A nanobody against a Methylobacterium lysozyme

The target is a lysozyme from an unclassified Methylobacterium, with this sequence: MQTSRSGILFIACREALVLTAYADGPHPSIGFGSNNPKLKVGDKITAKAAFDLLKDDIAKRESVLNKALKVPVTQQVWDACMSLHFNTGSRYIWDVVKLINAGDIEGAANLFPECDRNLAGEQKTGLHKRRLLEQTMFRSGEYGALDPIPYWPGDPRTTRMQQYYVQEGDLDV

The site spans helices and neighbouring loops, and mixes hydrophobic, polar and charged side chains. The binder is a nanobody (VHH) of 113 residues, starting as: QVQLQESGGGLVQAGGSLRLSCAASGNIFSGFSMGWYRQAPGKEREFVAAIADGFPPQYADSVKGRFTISRDNAKNTVYLQMNSLKPEDTAVYYCASFVGRYWGQGTQVTVSS

Predicted complex (target, then binder):
């Protein structure tokens, strides 16, 4: 199964866009949270290239999620699971998938608001809000606003947030 | 009332091995993931390994091939077998369970060169 166009845009809106590489842990980050060891602070990419990286990062996670799901799911359930997995890695997604595989769809939906802690164990209002949006998508297929995307010209700590309006062809192959 | 208690930390020479245990008391929900995290002095806590019933274990790239996570549900215990230890594995190791709501107190692992 693959993440829908709306699912990709949902993730893009929640991850936000950065077009100039900035210092972020052991390697610089760019785009929708992409990094690699060859990236240098100050390197620039186009929005189209950032979407290509996002699709590649999503595709890597699709292989893992396809192996983990043992029952058919709707597109909205898939997209919600993908957004959680993208944001949290392996911390919460297997707990959700286990309930899905057991046929407990409502139990799986009920877990989303609880998946709101950072690595220090602290609840974060921003994570909780994202989990509620993912829960709504999971239950009802309502994705909310998918355009514009929050956008930072460079380091989010030192630049002002702007808005990026999705262009025709941004998600083309 | 879930409580997590790590044990098995200590001082070991590079290339050596340790086995960490995380004993859970109280009612641990079946099917929820359990994991190991670590924090070196002056660094952020980082993911090490995770296990959930019915899924392949997951590992941080830095520990793949050297560390093995396992779970004994009858004992409510999760293990981390750490082989080929390196000085950069020096950290406090934390067990976590139940959607990351419960954390142990940590156990110190020190790897000398």
């Amino acid at each position: 199964m693959q993440t829908s166009r709306s699912g990709i845009l949902f993730i893009a809106c929640r991850e936000a866009l950065v077009l100039t590489a900035y210092a972020d842990g052991p390697h610089p980050s760019i785009g929708f949270g992409s990094n690699n060891p060859k990236l240098k602070v100050g390197d620039k990419i186009t929005a189209k290239a950032a979407f290509d990286l996002l699709k590649d990062d999503i595709a890597k996670r699709e292989s893992v999620l396809n192996k983990a799901l043992k029952v058919p799911v709707t597109q909205q359930v898939w997209d919600a699971c993908m957004s959680l997995h993208f944001n949290t890695g392996s911390r919460y997604i297997w707990d959700v998938v286990k309930l899905i595989n057991a046929g407990d769809i409502e139990g799986a939906a009920n877990l989303f608001p609880e998946c709101d802690r950072n690595l220090a164990g602290e609840q974060k209002t921003g994570l909780h809000k994202r989990r509620l949006l993912e829960q709504t998508m999971f239950r009802s297929g309502e994705y909310g606003a998918l355009d514009p995307i929050p956008y930072w010209p460079g380091d989010p700590r030192t630049t002002r947030m702007q808005q990026y309006y999705v262009q025709e062809g941004d998600l083309d192959v | 009332q879930v409580q997590l208690q790590e044990s098995g930390g200590g001082l070991v020479q590079a290339g050596g091995s340790l086995r960490l245990s995380c004993a859970a008391s109280g009612n641990i929900f079946s099917g929820f993931s359990m994991g190991w995290y670590r924090q070196a002095p002056g660094k952020e806590r980082e993911f090490v390994a995770a296990i959930a019933d019915g899924f392949p274990p997951q590992y941080a790239d830095s520990v793949k091939g050297r560390f093995t996570i396992s779970r004994d549900n009858a004992k409510n215990t999760v293990y981390l077998q750490m082989n080929s230890l390196k000085p950069e594995d020096t950290a406090v190791y934390y067990c976590a369970s139940f959607v990351g709501r419960y954390w142990g107190q940590g156990t110190q692992v020190t790897v000398s060169s």

Numbering runs sequentially along each chain and follows no antibody scheme. On the target, the helical part of the site includes A68, Y92, W94, D95, K98, L111 and E114, and the loops contribute S90, R91 and the stretch from R117 to E122. Nothing here is measured in a lab: every structure and every outcome is a computed prediction. Each variant is made from, and compared with, the best design so far, called the parent.

The first swap is F55L, in CDR2, where the binder's phenylalanine rests against target A68 and W94. With the parent as reference, predicted affinity decreases. The variant cannot be placed reliably on the target, so the leucine's contacts are unknown. A flat aromatic ring probably covers this hydrophobic patch better than a smaller, branched side chain does. F55 stays.

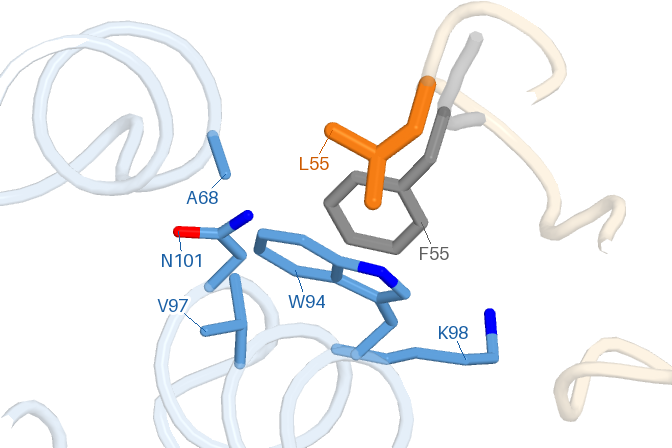
Binder swap F55L, with the old side chain in gray, the new one in orange, and target A68, W94, V97, K98 and N101 in blue. These views use one predicted model apiece and draw its polar contacts as dashes; a bond that most other predictions lack is treated as absent in the text.

S33N changes a CDR1 serine that hydrogen-bonds to target D95 through both its backbone and its side chain. The outcome is no real change in predicted binding. The asparagine keeps the backbone bond to D95, while its side chain bonds to the backbone of target S90 and R91. One polar attachment seems to compensate for the other, and the parent is kept.

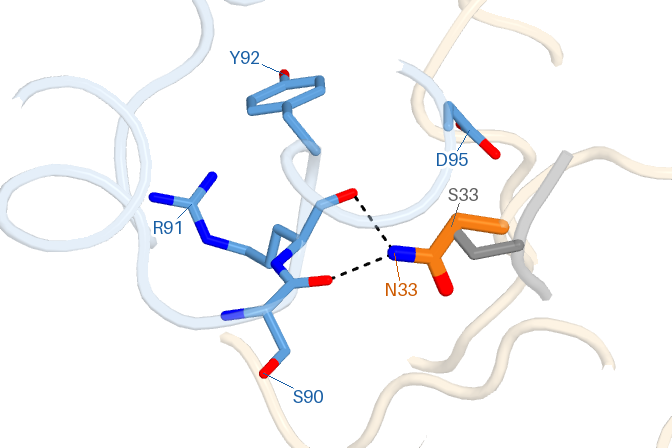
Binder swap S33N beside target S90, R91, Y92 and D95.

F32H and V99N come together. In the binder, F32 of CDR1 lies against target D95 and L111, and V99 of CDR3 only grazes target Y92, D95, L111 and E114. This variant is predicted to perform on par with the parent. H32 has just a faint contact with D95, N99 leans on target R91, and the binder's framework W103 leaves target G121. The new contact may offset the losses, but the two effects cannot be separated. Neither swap is carried forward.

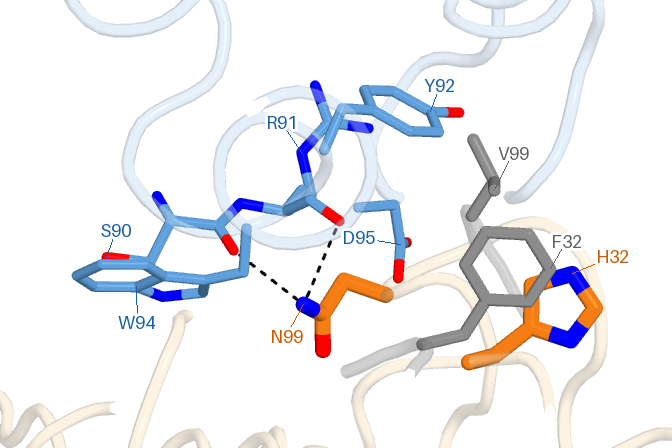
Binder swaps V99N and F32H near target R91, Y92, W94 and D95, with the old binder laid onto the new pose.

S33D puts a carboxylate in place of the binder hydroxyl that bonds to target D95. Should it be adopted, the target is expected to be held far more weakly. No dependable binding pose emerges. Since the similarly sized asparagine is tolerated, the likely cause is repulsion between the new negative charge and D95. The serine stays.

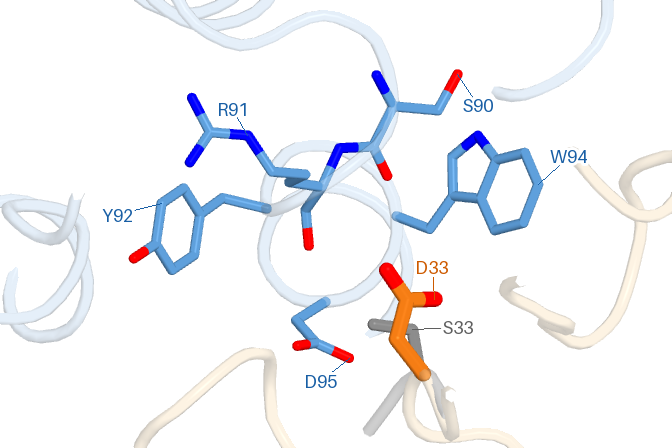
Binder swap S33D with target S90, R91, Y92, W94 and D95.

F29S and S30R both fall in CDR1. Binder F29 has no consistent contact with the target, and S30 just brushes target K98. The computed verdict on binding is neutral. S29 likewise finds no steady partner and R30 still only brushes K98, while binder R101 now lies against target E114. Both swapped positions seem too peripheral to matter much, and the parent is unchanged.

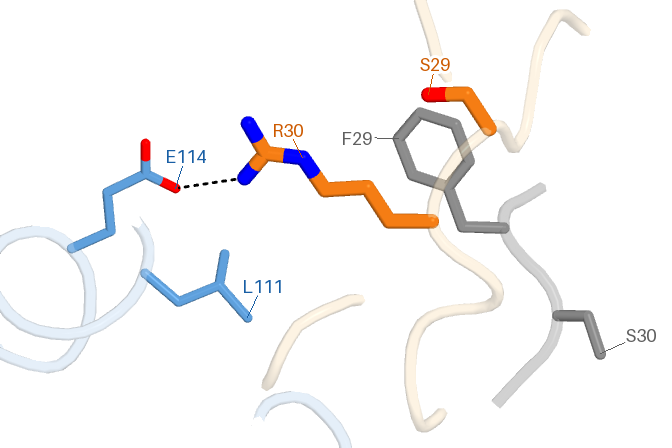
Binder swaps S30R and F29S with target L111 and E114, the old binder overlaid on the new pose.

S33I replaces the serine bonded to target D95 with a branched hydrocarbon. Introducing it is predicted to lower binding sharply, and the variant is dropped. Its placement is too uncertain to read contacts from. Isoleucine has no side-chain hydrogen-bond donor, and it probably crowds a charged group that needs a polar partner.

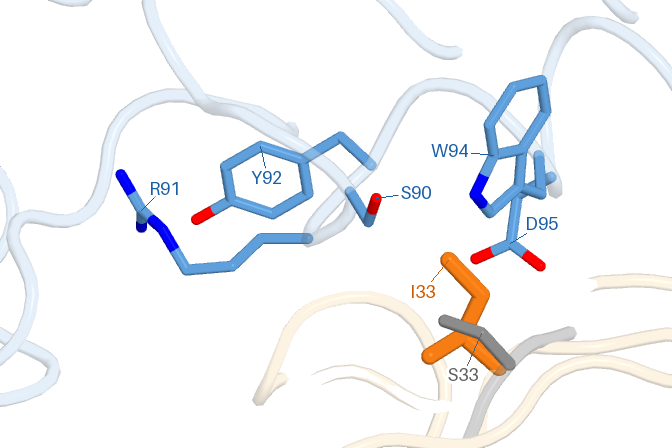
Binder swap S33I among target S90, R91, Y92, W94 and D95.

A50K lengthens a CDR2 alanine that makes no lasting contact with the target. Relative to the parent, modelled affinity decreases steeply, and no trustworthy pose is found. An alanine without contacts can still have little room around it. A long, positive lysine may collide with the target loop at S90 or be repelled by target R91. A50 is retained.

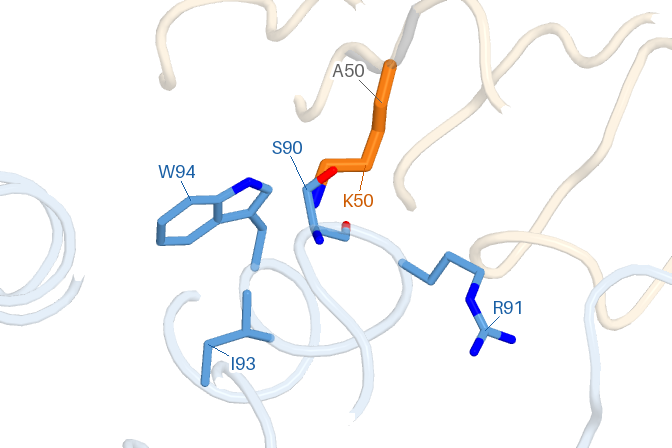
Binder swap A50K near target S90, R91, I93 and W94, with the variant laid onto the parent's pose.

S33H sets an imidazole ring where the binder's serine bonds to target D95. The predicted outcome is a loss of binding, so the swap is left behind. The histidine's contacts cannot be assigned with confidence. It can form hydrogen bonds, which may be why it costs less than isoleucine, but the ring is probably too bulky here.

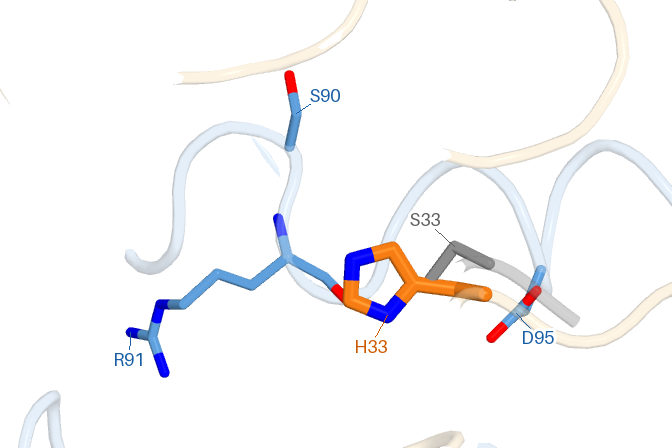
Binder swap S33H next to target S90, R91 and D95.

S33K offers target D95 a positive charge in place of the serine's hydroxyl. In the prediction, this variant performs far worse than the parent and has no well-defined pose. A salt bridge looks plausible on paper, but the binder backbone is already within bonding distance of D95. Lysine probably overshoots the carboxylate and may approach target R91. The parent stands.

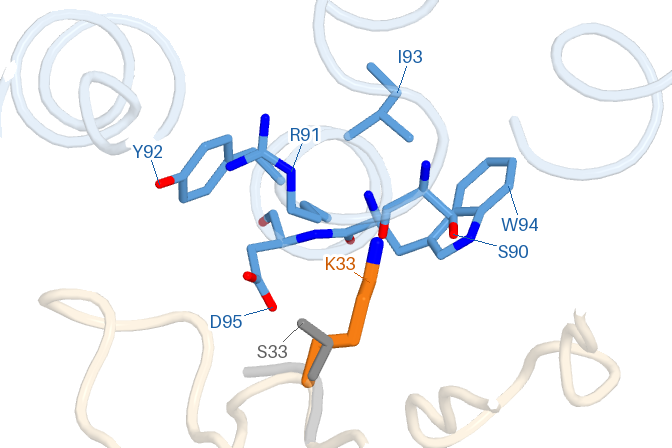
Binder swap S33K with target residues S90 through D95, the variant overlaid on the parent's pose.

S33Y moves the hydroxyl that bonds to target D95 out to the end of an aromatic ring. With this swap, the binder is expected to hold the target much more weakly, and it is not adopted. The modelled complex is unreliable. As with histidine and lysine, size is the likely obstacle, and the hydroxyl would sit too far out to do the serine's job.

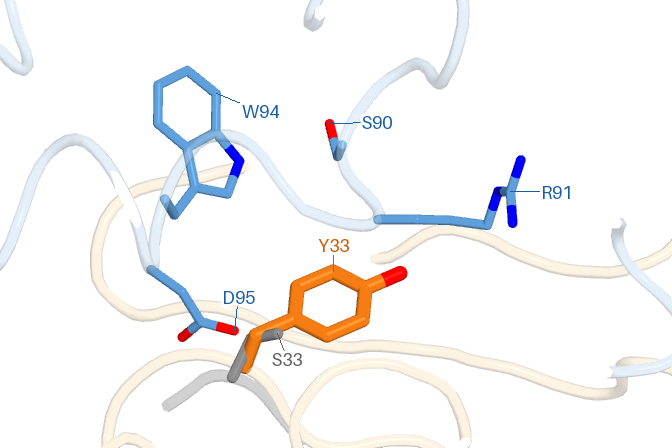
Binder swap Y33 in place of S33 (S33Y), with target S90, R91, W94 and D95.

V99L adds a carbon to the CDR3 valine that skims target Y92, D95, L111 and E114. The computed verdict is a gain in binding. L99 settles against L111, and binder Q58 gains a hydrogen bond to the backbone of target R91. The longer hydrophobic side chain appears to close a gap that valine leaves open, something the asparagine tried alongside F32H shows no sign of doing. The V99L variant becomes the parent.

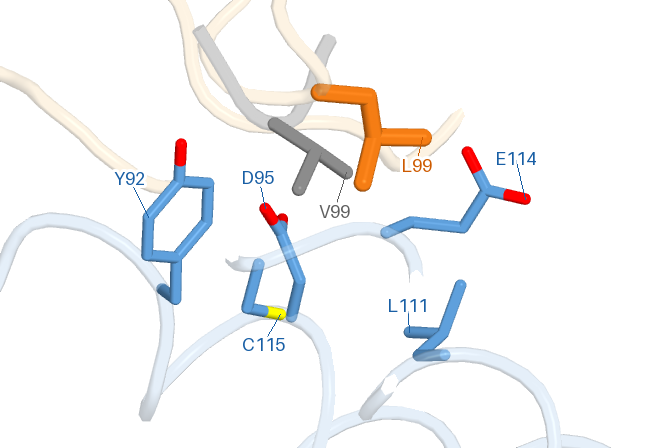
Binder swap V99L with target Y92, D95, L111, E114 and C115.

Q58G removes a CDR2 side chain that lies against target S90 and hydrogen-bonds to the backbone of target S90 and R91. Introducing it raises predicted binding. G58 hardly reaches S90, but binder F55 now also meets target K98. The lost hydrogen bonds do not explain a gain; possibly less bulk, or a more flexible backbone, lets CDR2 sit better against the target helix. Q58G joins V99L in the parent.

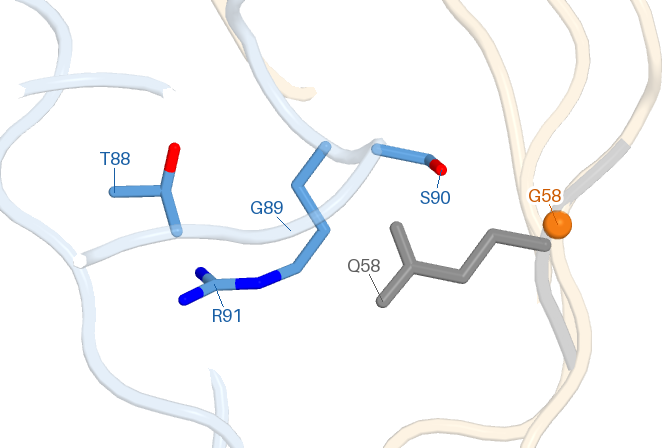
Binder swap Q58G beside target T88, G89, S90 and R91.

G31R in CDR1 is paired with R101V in CDR3. Binder G31 lightly touches target K98. In the current parent, binder R101 forms a salt bridge with target D116 and lies against target Q123 and R117, close to the latter's positive charge. Following the two swaps, predicted affinity increases. R31 makes only glancing contact with target D95 and K98, and V101 keeps the packing against R117. Elsewhere, binder A50 meets target S90, binder A52 and P56 gain contact with target W94, and binder F32 comes away from D95. Relief of the repulsion between arginines may outweigh the lost salt bridge, though neither swap is tested alone. Both are carried forward.

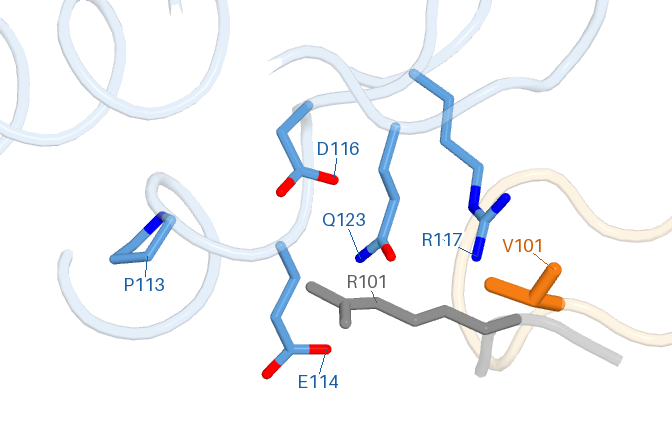
Binder swap R101V with target P113, E114, D116, R117 and Q123.

P57F replaces a CDR2 proline that is only just in contact with target S90. The outcome is a large loss of predicted binding, with no credible pose to inspect. Proline may hold the loop in the shape that presents binder F55 and P56 to the target, or the phenyl ring may simply lack room. P57 stays.

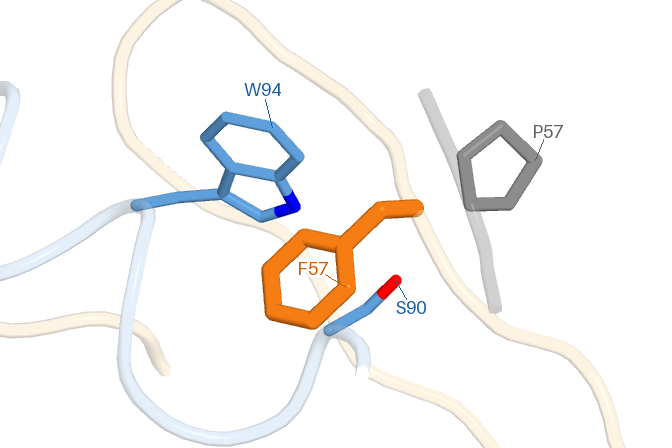
Binder swap P57F near target S90 and W94.

S33G and F55Y are made together. Binder S33 still bonds to target D95 through backbone and side chain, and F55 now covers target A68, W94, V97 and K98. The variant is predicted to perform far worse than the parent. G33 keeps only the backbone bond. Y55 stays on A68, W94 and V97, loses K98 and hydrogen-bonds to target N101, while the backbone of binder P56 gains a bond to W94. Losing the serine hydroxyl is a plausible cause, given how sensitive that position is, but the tyrosine may contribute too. Neither swap is kept.

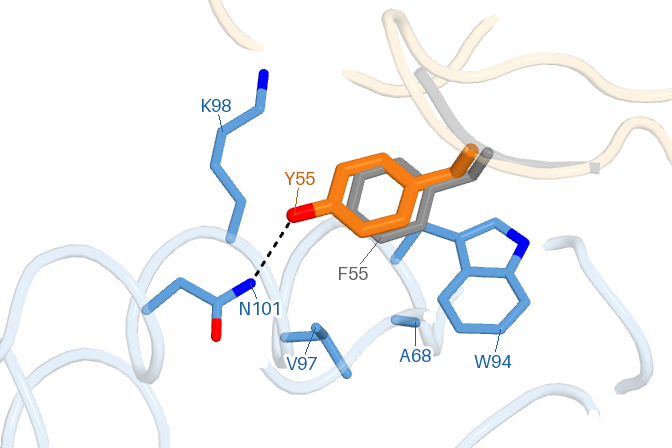
Binder swap F55Y with target A68, W94, V97, K98 and N101.

The best design overall carries G31R, Q58G, V99L and R101V. It is predicted to bind far better than the start, and its interface is modelled with confidence. Its sequence is: QVQLQESGGGLVQAGGSLRLSCAASGNIFSRFSMGWYRQAPGKEREFVAAIADGFPPGYADSVKGRFTISRDNAKNTVYLQMNSLKPEDTAVYYCASFLGVYWGQGTQVTVSS

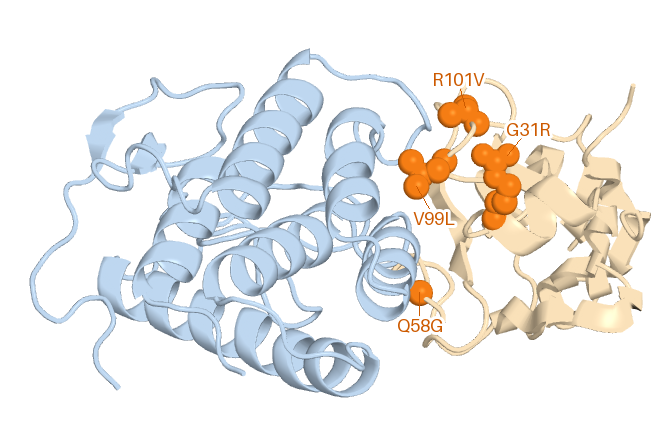
The whole final complex, with the target in pale blue, the binder in pale orange, and the side chains that differ from the start as orange spheres.

The predictions favor a binder with a small, neutral, hydrogen-bonding side chain at position 33, facing target D95. Serine serves, and asparagine does about as well. In CDR2 they favor a compact hydrophobic surface around target W94, built from binder A52, F55 and P56. The F55 ring extends to target A68, V97 and K98, and P56 to target V64. Small residues suit binder positions 50 and 58, beside the target loop at S90, and proline suits position 57.

In CDR3 the predictions favor hydrophobic side chains with enough reach. In the final model, binder L99 nestles among target Y92, D95, L111, E114 and C115, and binder F98 lies on target R91 and Y92. The uncharged binder V101, favored together with R31, sits against target R117. The framework also takes part, although no swap tests it: binder Y37, E44, R45 and F47 meet the target loop from L119 to G121, with hydrogen bonds from R45 and F47 to its backbone.

The changes to avoid in the binder, by these predictions, are charge, bulk or a branched hydrocarbon at 33, lysine at 50, leucine at 55, phenylalanine at 57, and the pairing of S33G with F55Y. Away from target D95, close fit appears to count for more than extra polar bonds, since predicted binding improves in variants that give up hydrogen bonds or a salt bridge.